# Designing a minibinder against dynein light chain roadblock

The target is dynein light chain roadblock, from Euteleostomi.

Target sequence: WIFCSSLLFCSCYFVQAEVEDTLKRIQGINGVIGTIVVNAEGIPIKTTLDNSTTVQYAGLLHQLTMKARSTVRDIDPQNDLTFLRIRSKKHEIMVSTDKEYLLIVIQNPAE

Starting minibinder sequence: DEEKERIKKIIEEILKEMLELMEAFSEIADEMLEEIEEKKKKKGGDDDEEISDEEIMFLMMLALMKIKFLDYMEKLMKEFEKLLQ

The predicted pose of the binder on its target:
């Protein structure tokens, strides 16, 4: 039992390391200043930013993404939002989404 | 007791297959990332915005897939622990 439980925990740890490695690769891309993972309830579960910035971005972008998803489905009910990009004067914000999670990446725009 | 051992073996086999699947996805993802990196080197930094977008969008998709996979594994582990109590 103990040996089997240790093997299962090691397997879960390996997958956690794969997740962290991929998030680290994203954070290492030139110009990326932050990465946030948000669950279906709008709660941030992983972040590279301070808590106040994380909560602000997670809450606002979760609401915006929900509305964008509704818009996409209203135009074509057989479609679904998968990616949202917002470019502003100071930042580019990218949101990749599925039903259960949002991945938010904040990047300095070129120029 | 024997039944617990059978259930344990079935769950272990499912987890093994899920890990093999993730490993296969990771190998494919690494090949695609290498192709993106080769494009960056050949261009010499001329049109980096397009290549950077391809790389970041791919990595974001990959991260979501891995996060979802981890969530499924954690749920299965929790059910496994209940069955062995």
């Amino acid at each position: 039992w103990i040996f089997c439980s240790s093997l299962l925990f090691c397997s879960c740890y390996f997958v956690q390391a794969e997740v962290e490695d991929t998030l680290k690769r994203i954070q290492g891309i030139n110009g990326v200043i932050g990465t946030i993972v948000v669950n279906a309830e709008g709660i941030p579960i992983k972040t590279t930013l301070d808590n106040s910035t994380t909560v602000q971005y997670a809450g606002l972008l979760h609401q915006l993404t929900m509305k964008a998803r509704s818009t996409v489905r209203d135009i074509d009910p057989q479609n679904d939002l998968t990616f949202l990009r917002i470019r502003s004067k100071k930042h580019e914000i990218m949101v990749s989404t599925d039903k259960e999670y949002l991945l938010i990446v904040i990047q300095n725009p070129a120029e | 007791d024997e039944e617990k051992e059978r259930i344990k073996k079935i769950i272990e086999e499912i987890l093994k297959e899920m890990l093999e699947l993730m490993e296969a996805f990771s190998e494919i993802a690494d090949e695609m990332l290498e192709e993106i990196e080769e494009k960056k080197k050949k261009k010499g930094g001329d049109d980096d915005e397009e290549i950077s977008d391809e790389e970041i969008m791919f990595l974001m998709m990959l991260a979501l897939m891995k996060i979802k996979f981890l969530d499924y594994m954690e749920k299965l582990m929790k059910e496994f622990e209940k069955l062995l109590q």

All structures and outcomes described here are computed predictions, and none has been measured in an experiment.

## Around target T22 and R25

What does L59F/D71N do to the starting design, our first incumbent (the best design so far)? In the binder's second helix, L59 rests against target R25, I26 and I29, while D71 touches target Y101 and lies near the like-charged E100. Predicted binding is reduced. N71 hydrogen-bonds to E100 and Y101, but F59 loses I29, which may outweigh the relief of charge repulsion.

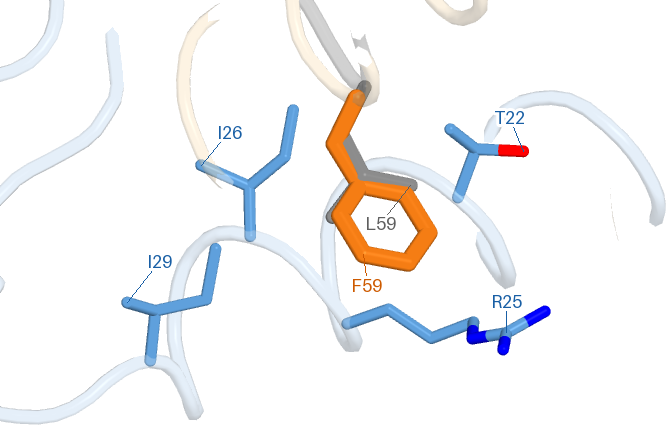
L59F beside target T22, R25, I26 and I29, with the old side chain gray, the new one orange and target residues blue. These views use one predicted model apiece and draw its polar contacts as dashes; the text goes by what most predictions agree on, which may be fewer bonds.

How does D30W/L59V fare? It shortens the same leucine and replaces a first-helix aspartate that forms a salt bridge with target R25. Computed binding goes down sharply. W30 lies against R25 without pairing with its charge, V59 keeps only I26, and binder L62 loses target T22. Both the missing bridge and the thinner packing could contribute.

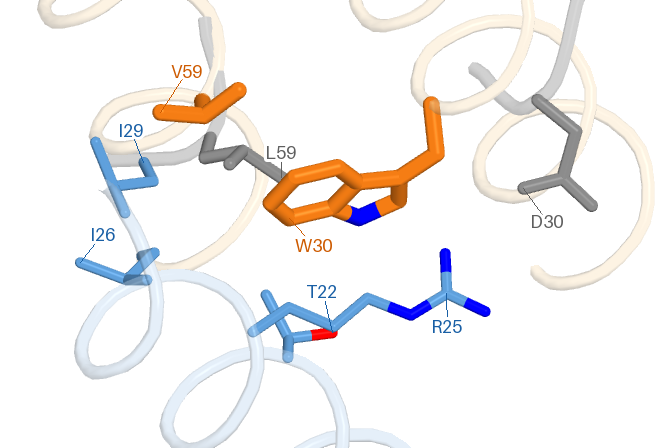
D30W/L59V with target T22, R25, I26 and I29.

What about L62K/I67F? Binder L62 touches target T22, and I67 fits among target V19, V37 and Y101. Predicted binding is greatly reduced, and the complex is too uncertain for its contacts to be read. A charge at position 62 or a bulky ring at 67 might disturb the fit, but that is conjecture.

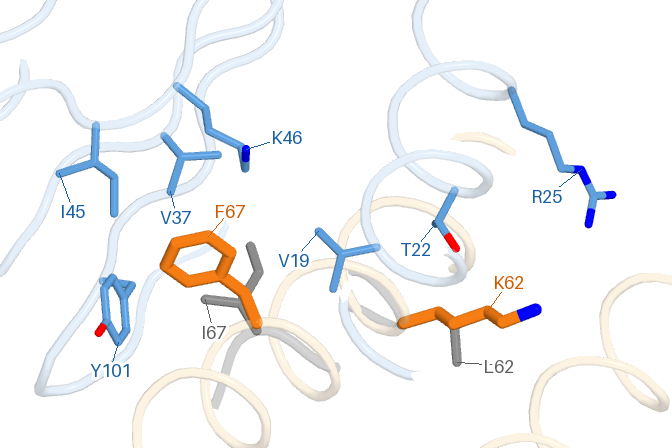
L62K/I67F with nearby target residues, including V19, T22, V37 and Y101.

## The target's N-terminal helix

Do the first-helix substitutions E12K/S26Y matter? Binder E12 only grazes target C4, as S26 does target E18. Computed binding falls steeply. K12 now lies against C4, and Y26 finds no lasting partner. Farther away, binder I51 picks up target I29 while L59 loses R25 and I29. That suggests a shifted fit, though the local contacts do not explain it.

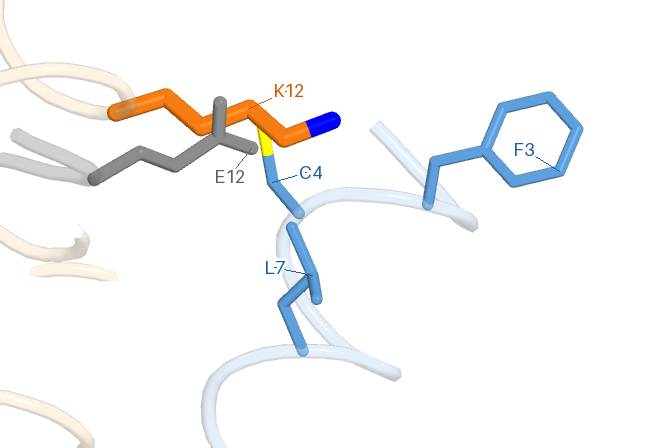
E12K near target F3, C4 and L7.

What follows from E5Y/M77L? Binder E5 brushes target W1, and M77, in the second helix, covers target L8 and F9. Predicted binding is essentially unchanged, so the incumbent stays. Y5 makes no consistent contact and L77 keeps only L8, while binder K68 and D71 gain interactions with target Y101. Losing F9 appears tolerable here.

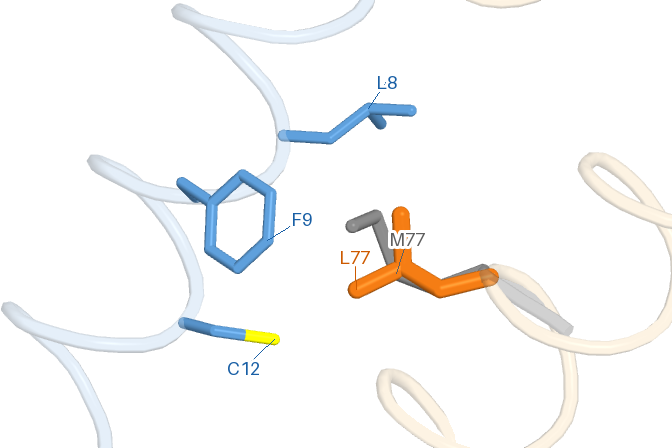
M77L with target L8, F9 and C12.

## Back to target T22 and R25

What happens with D30N/L59F, which replaces the binder's salt-bridge partner for target R25 and the leucine spanning R25, I26 and I29? Computed binding drops a long way. Neutral N30 hardly reaches R25, and F59 again misses I29. The fall exceeds that of L59F/D71N, so losing the charge may hurt, although N71 could instead have cushioned the earlier variant.

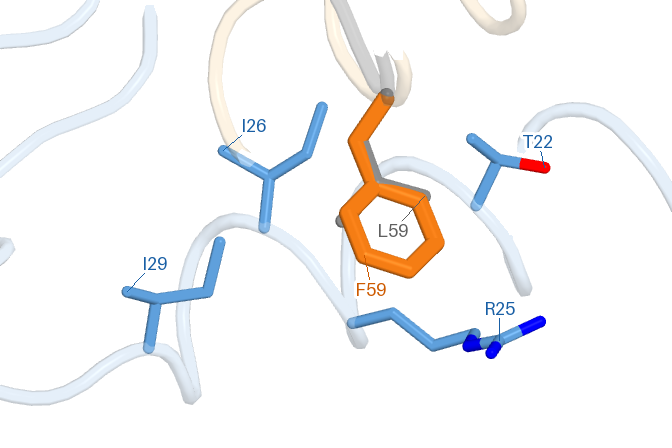
L59F with target T22, R25, I26 and I29.

How does the interface respond to L59W/L62F? These put aromatic rings in place of the binder leucines that meet target R25, I26 and I29, and target T22, respectively. Predicted binding is much reduced. W59 gains T22 but gives up I29, and F62 scarcely meets T22. Rigid rings probably follow this helical surface less well than leucines do.

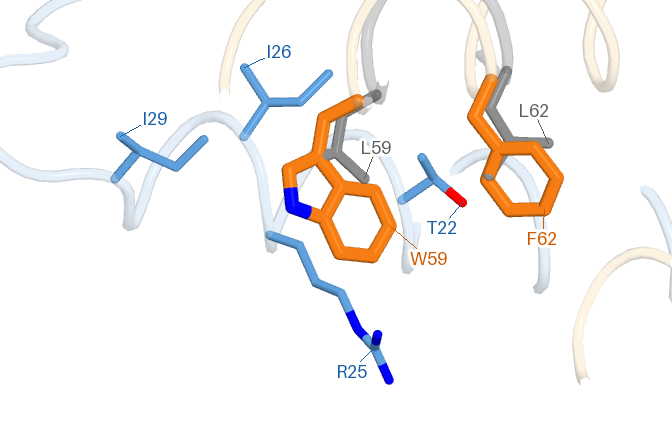
L59W/L62F with target T22, R25, I26 and I29.

And L62H/Y72N? Binder L62 sits against target T22, whereas Y72 has no regular target partner. Computed binding goes down. H62 makes only glancing contact with T22, N72 stays unengaged, and binder L59 loses target R25. Weaker packing at position 62 is a plausible cause, though removing the tyrosine could also affect the binder's own fold.

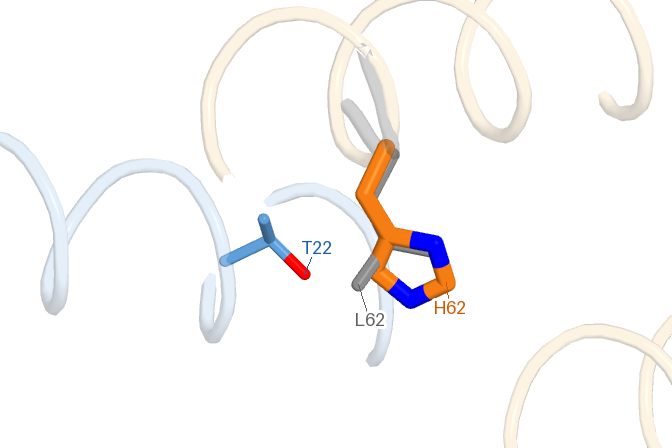
L62H beside target T22.

## Target L8 to Q16 and the D98 loop

What comes of L15T/K68R? L15, in the binder's first helix, contacts target L8, while K68, in the second, skims target D98, E100 and Y101. Predicted binding stays about level, and neither substitution is kept. T15 still reaches L8, and R68 forms a salt bridge with D98. The bridge may be worth little in a loop exposed to water, or the smaller threonine may offset it.

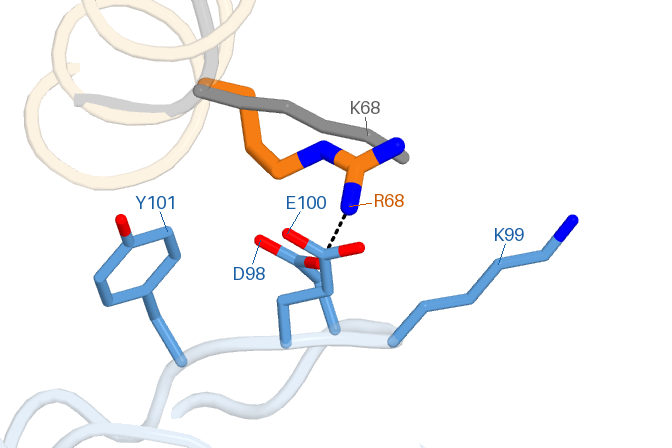
K68R with target D98, K99, E100 and Y101.

How do the second-helix substitutions L70Y/E74F turn out? Binder L70 lies across target V15 and Q16, and E74 sits just within reach of target C12 and Q16. Predicted binding is reduced. Y70 retains only V15, and F74 merely brushes C12. The rings apparently add bulk without finding more surface to cover.

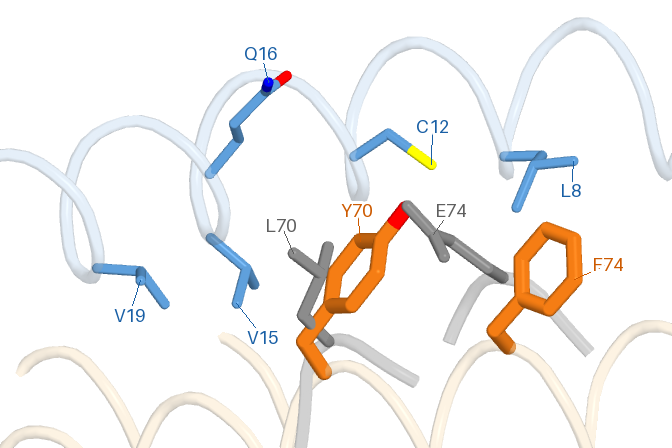
L70Y/E74F with target L8, C12, V15, Q16 and V19.

What is the effect of E74I/M77I, which replaces that same marginal glutamate and the binder methionine over target L8 and F9? Computed binding holds roughly steady, and the incumbent remains. I74 has no persistent contact, while I77, like leucine before it, keeps L8 and loses F9. Neither the glutamate nor the methionine seems essential.

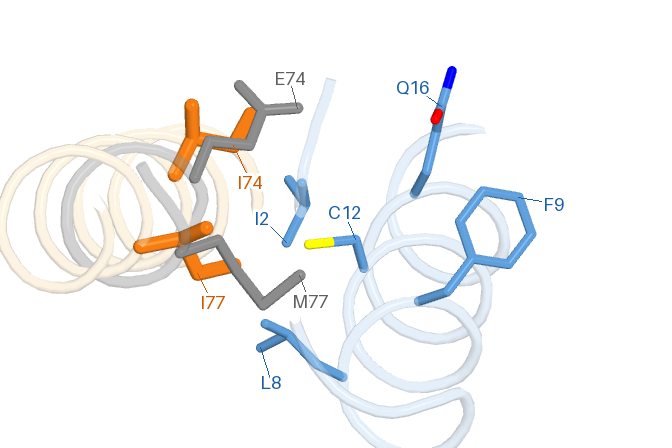
E74I/M77I with nearby target residues, including L8, F9, C12 and Q16.

## The target's sheet and the neighboring I29

What does I56G/E79L bring? In the binder's second helix, I56 spans target I29 and M94, while E79 has no settled contact. Computed binding goes down. G56 loses M94 and nearly loses I29, and L79 remains unengaged. Binder L15, L19 and D30 also lose their target partners. Glycine removes a hydrophobic side chain and tends to loosen helices, making it the likelier cause.

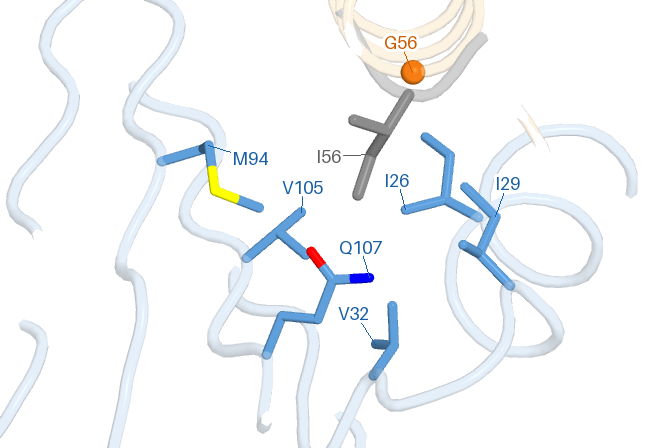
I56G with nearby target residues, including I29 and M94.

What about E49F/M60R? Binder E49 forms a salt bridge with target R87, and M60 nestles against target F83, M94, V95, S96, L103 and V105 on the sheet. Predicted binding is strongly reduced. F49 trades the bridge for contact with target E111. R60 keeps most of its neighbors and hydrogen-bonds to S96, but binder L64 loses target T97 and Y101. One hydrogen bond probably cannot repay burying a charge in so oily a site, and the lost bridge may add to the cost.

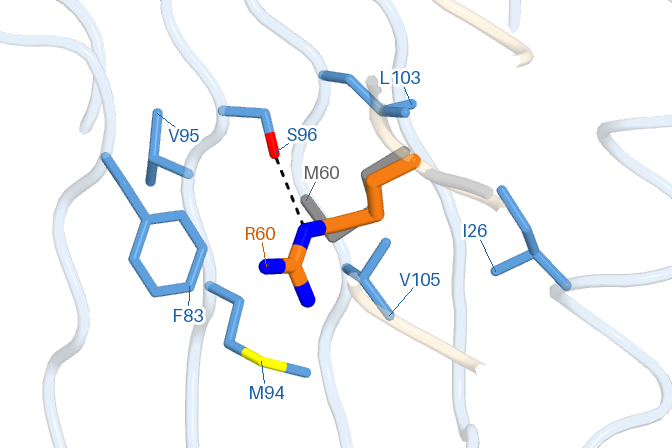
M60R with target I26, F83, M94, V95, S96, L103 and V105.

Where does L59W/M61D lead? Binder L59 covers target R25, I26 and I29, and M61 lightly touches target S96. Computed binding declines. D61 hydrogen-bonds to S96, while W59 again exchanges I29 for T22. Every replacement at position 59 has lost I29 and accompanied a decline, which suggests that leucine's shape matters, although none was tested alone.

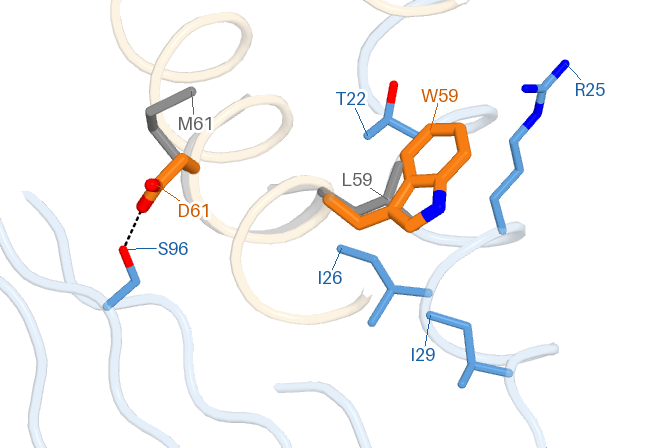
L59W/M61D with target T22, R25, I26, I29 and S96.

## Target W1 to E18

How does K8L/M22F fare? In the binder's first helix, K8 leans on target W1, and M22 only just reaches target V15 and E18. Predicted binding is improved, and this variant becomes the incumbent. Binder L8 has no stable contact here, but F22 settles against target F14, V15 and E18, and binder E81 gains target F9. The ring plausibly fills space that methionine left open, though the two substitutions cannot be separated.

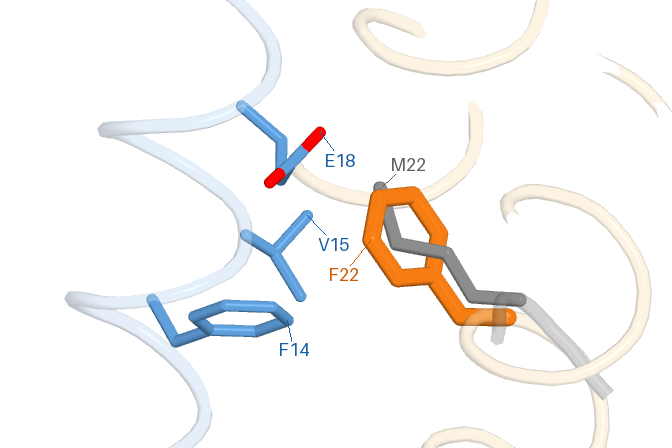
M22F with target F14, V15 and E18.

What does M77R/K82R do to this incumbent? Binder M77 contacts target L8 and F9, while K82 has no consistent partner. Computed binding goes up, and both substitutions are carried forward. R77 keeps L8 and F9 and adds C12, while R82 stays free. Binder L70 and E74 also gain C12 and F80 gains target L8, although E12 loses target L8 and E81 loses F9. Arginine's long stem may cover surface that leucine and isoleucine could not, leaving its charged tip in water, but R82 could contribute too.

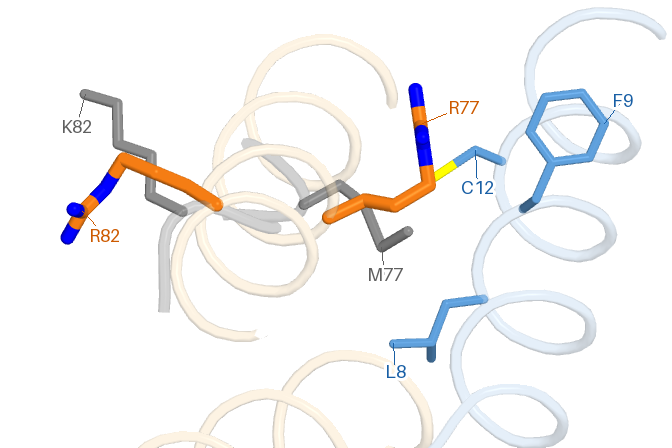
M77R/K82R with target L8, F9 and C12 drawn.

## The target's loops and strands

What happens with E12L/K68R? In the incumbent, binder E12 touches target C4, and K68 now has a salt bridge with target D98. Predicted binding is about the same, so the variant is set aside. L12 adds target L8, and R68 keeps the bridge and reaches target Y101, which binder D71 no longer rests against. Arginine seems largely to repeat what lysine already does.

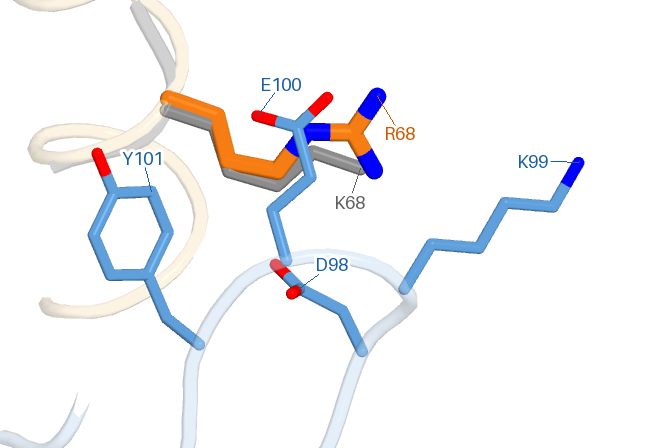
K68R beside target D98, K99, E100 and Y101.

How about D30E/M57R? Binder D30 no longer has a dependable contact in the incumbent, and M57 lies on target F83. Computed binding is effectively unchanged, and the incumbent stands. E30 restores the salt bridge to target R25, while R57 keeps F83 but approaches the like-charged target R85. The attraction and repulsion may cancel, or both may be minor.

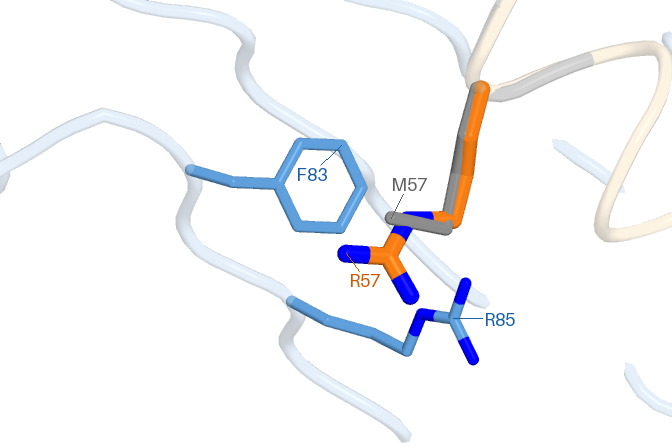
M57R with target F83 and R85.

What results from I67L/K75Q? Binder I67 sits among target V19, V37 and Y101, and K75 has no regular partner. Predicted binding shows no clear change, and neither substitution is adopted. L67 keeps the same neighbors, Q75 remains unengaged, and binder L70 loses target C12. The pocket appears to accept either aliphatic shape of this size.

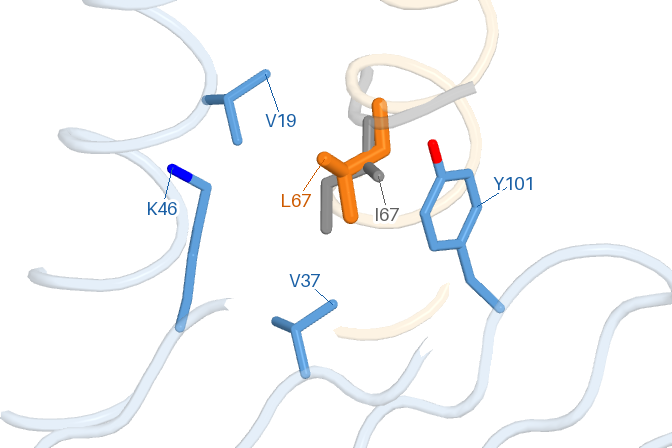
I67L with target V19, V37, K46 and Y101.

## What this target wants from a binder

The best design overall carries K8L/M22F/M77R/K82R. Its predicted binding is greatly improved over the start, and its interface is modelled with confidence.

Final minibinder sequence: DEEKERILKIIEEILKEMLELFEAFSEIADEMLEEIEEKKKKKGGDDDEEISDEEIMFLMMLALMKIKFLDYMEKLRKEFERLLQ

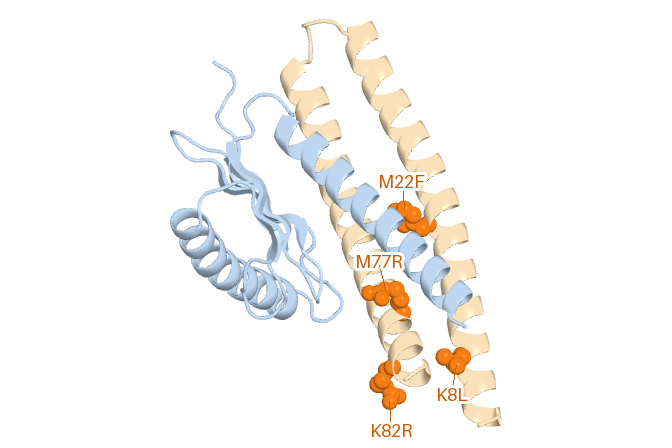
The whole final complex, with the target pale blue, the binder pale orange and side chains that differ from the start shown as orange spheres.

The predictions favor a hydrophobic face along the binder's second helix, though paired substitutions make each position's role an inference. Binder I56, M60 and L64 cover the target's sheet, L59 spans target R25, I26 and I29, and L62 meets target T22. Position 67 takes isoleucine or leucine against target V19, V37 and Y101, while L70 lies over target V15 and Q16. Salt bridges, untested by removal, flank this face: binder D53 with target R85, K66 with E18 and K68 with D98.

The computed gains come from variants that cover more of the target's N-terminal helix. They favor an aromatic ring at binder position 22, against target F14, V15 and E18, and a long side chain at 77, across target L8, F9 and C12. Binder L8, which touches target W1 in the final model, and R82 accompany these gains, with their own contributions unknown.

The predictions argue against a charge at binder position 60, glycine at 56, replacing the leucines at 59 and 62, and aromatic rings at 67 and 70. Caution also applies to E12K/S26Y and to neutral replacements for D30 or E49, although the final model lacks steady salt bridges from either of those acids. New hydrogen bonds and salt bridges are no guarantee of better predicted binding, which seems to depend more on side chains that fit the target's nonpolar surfaces closely.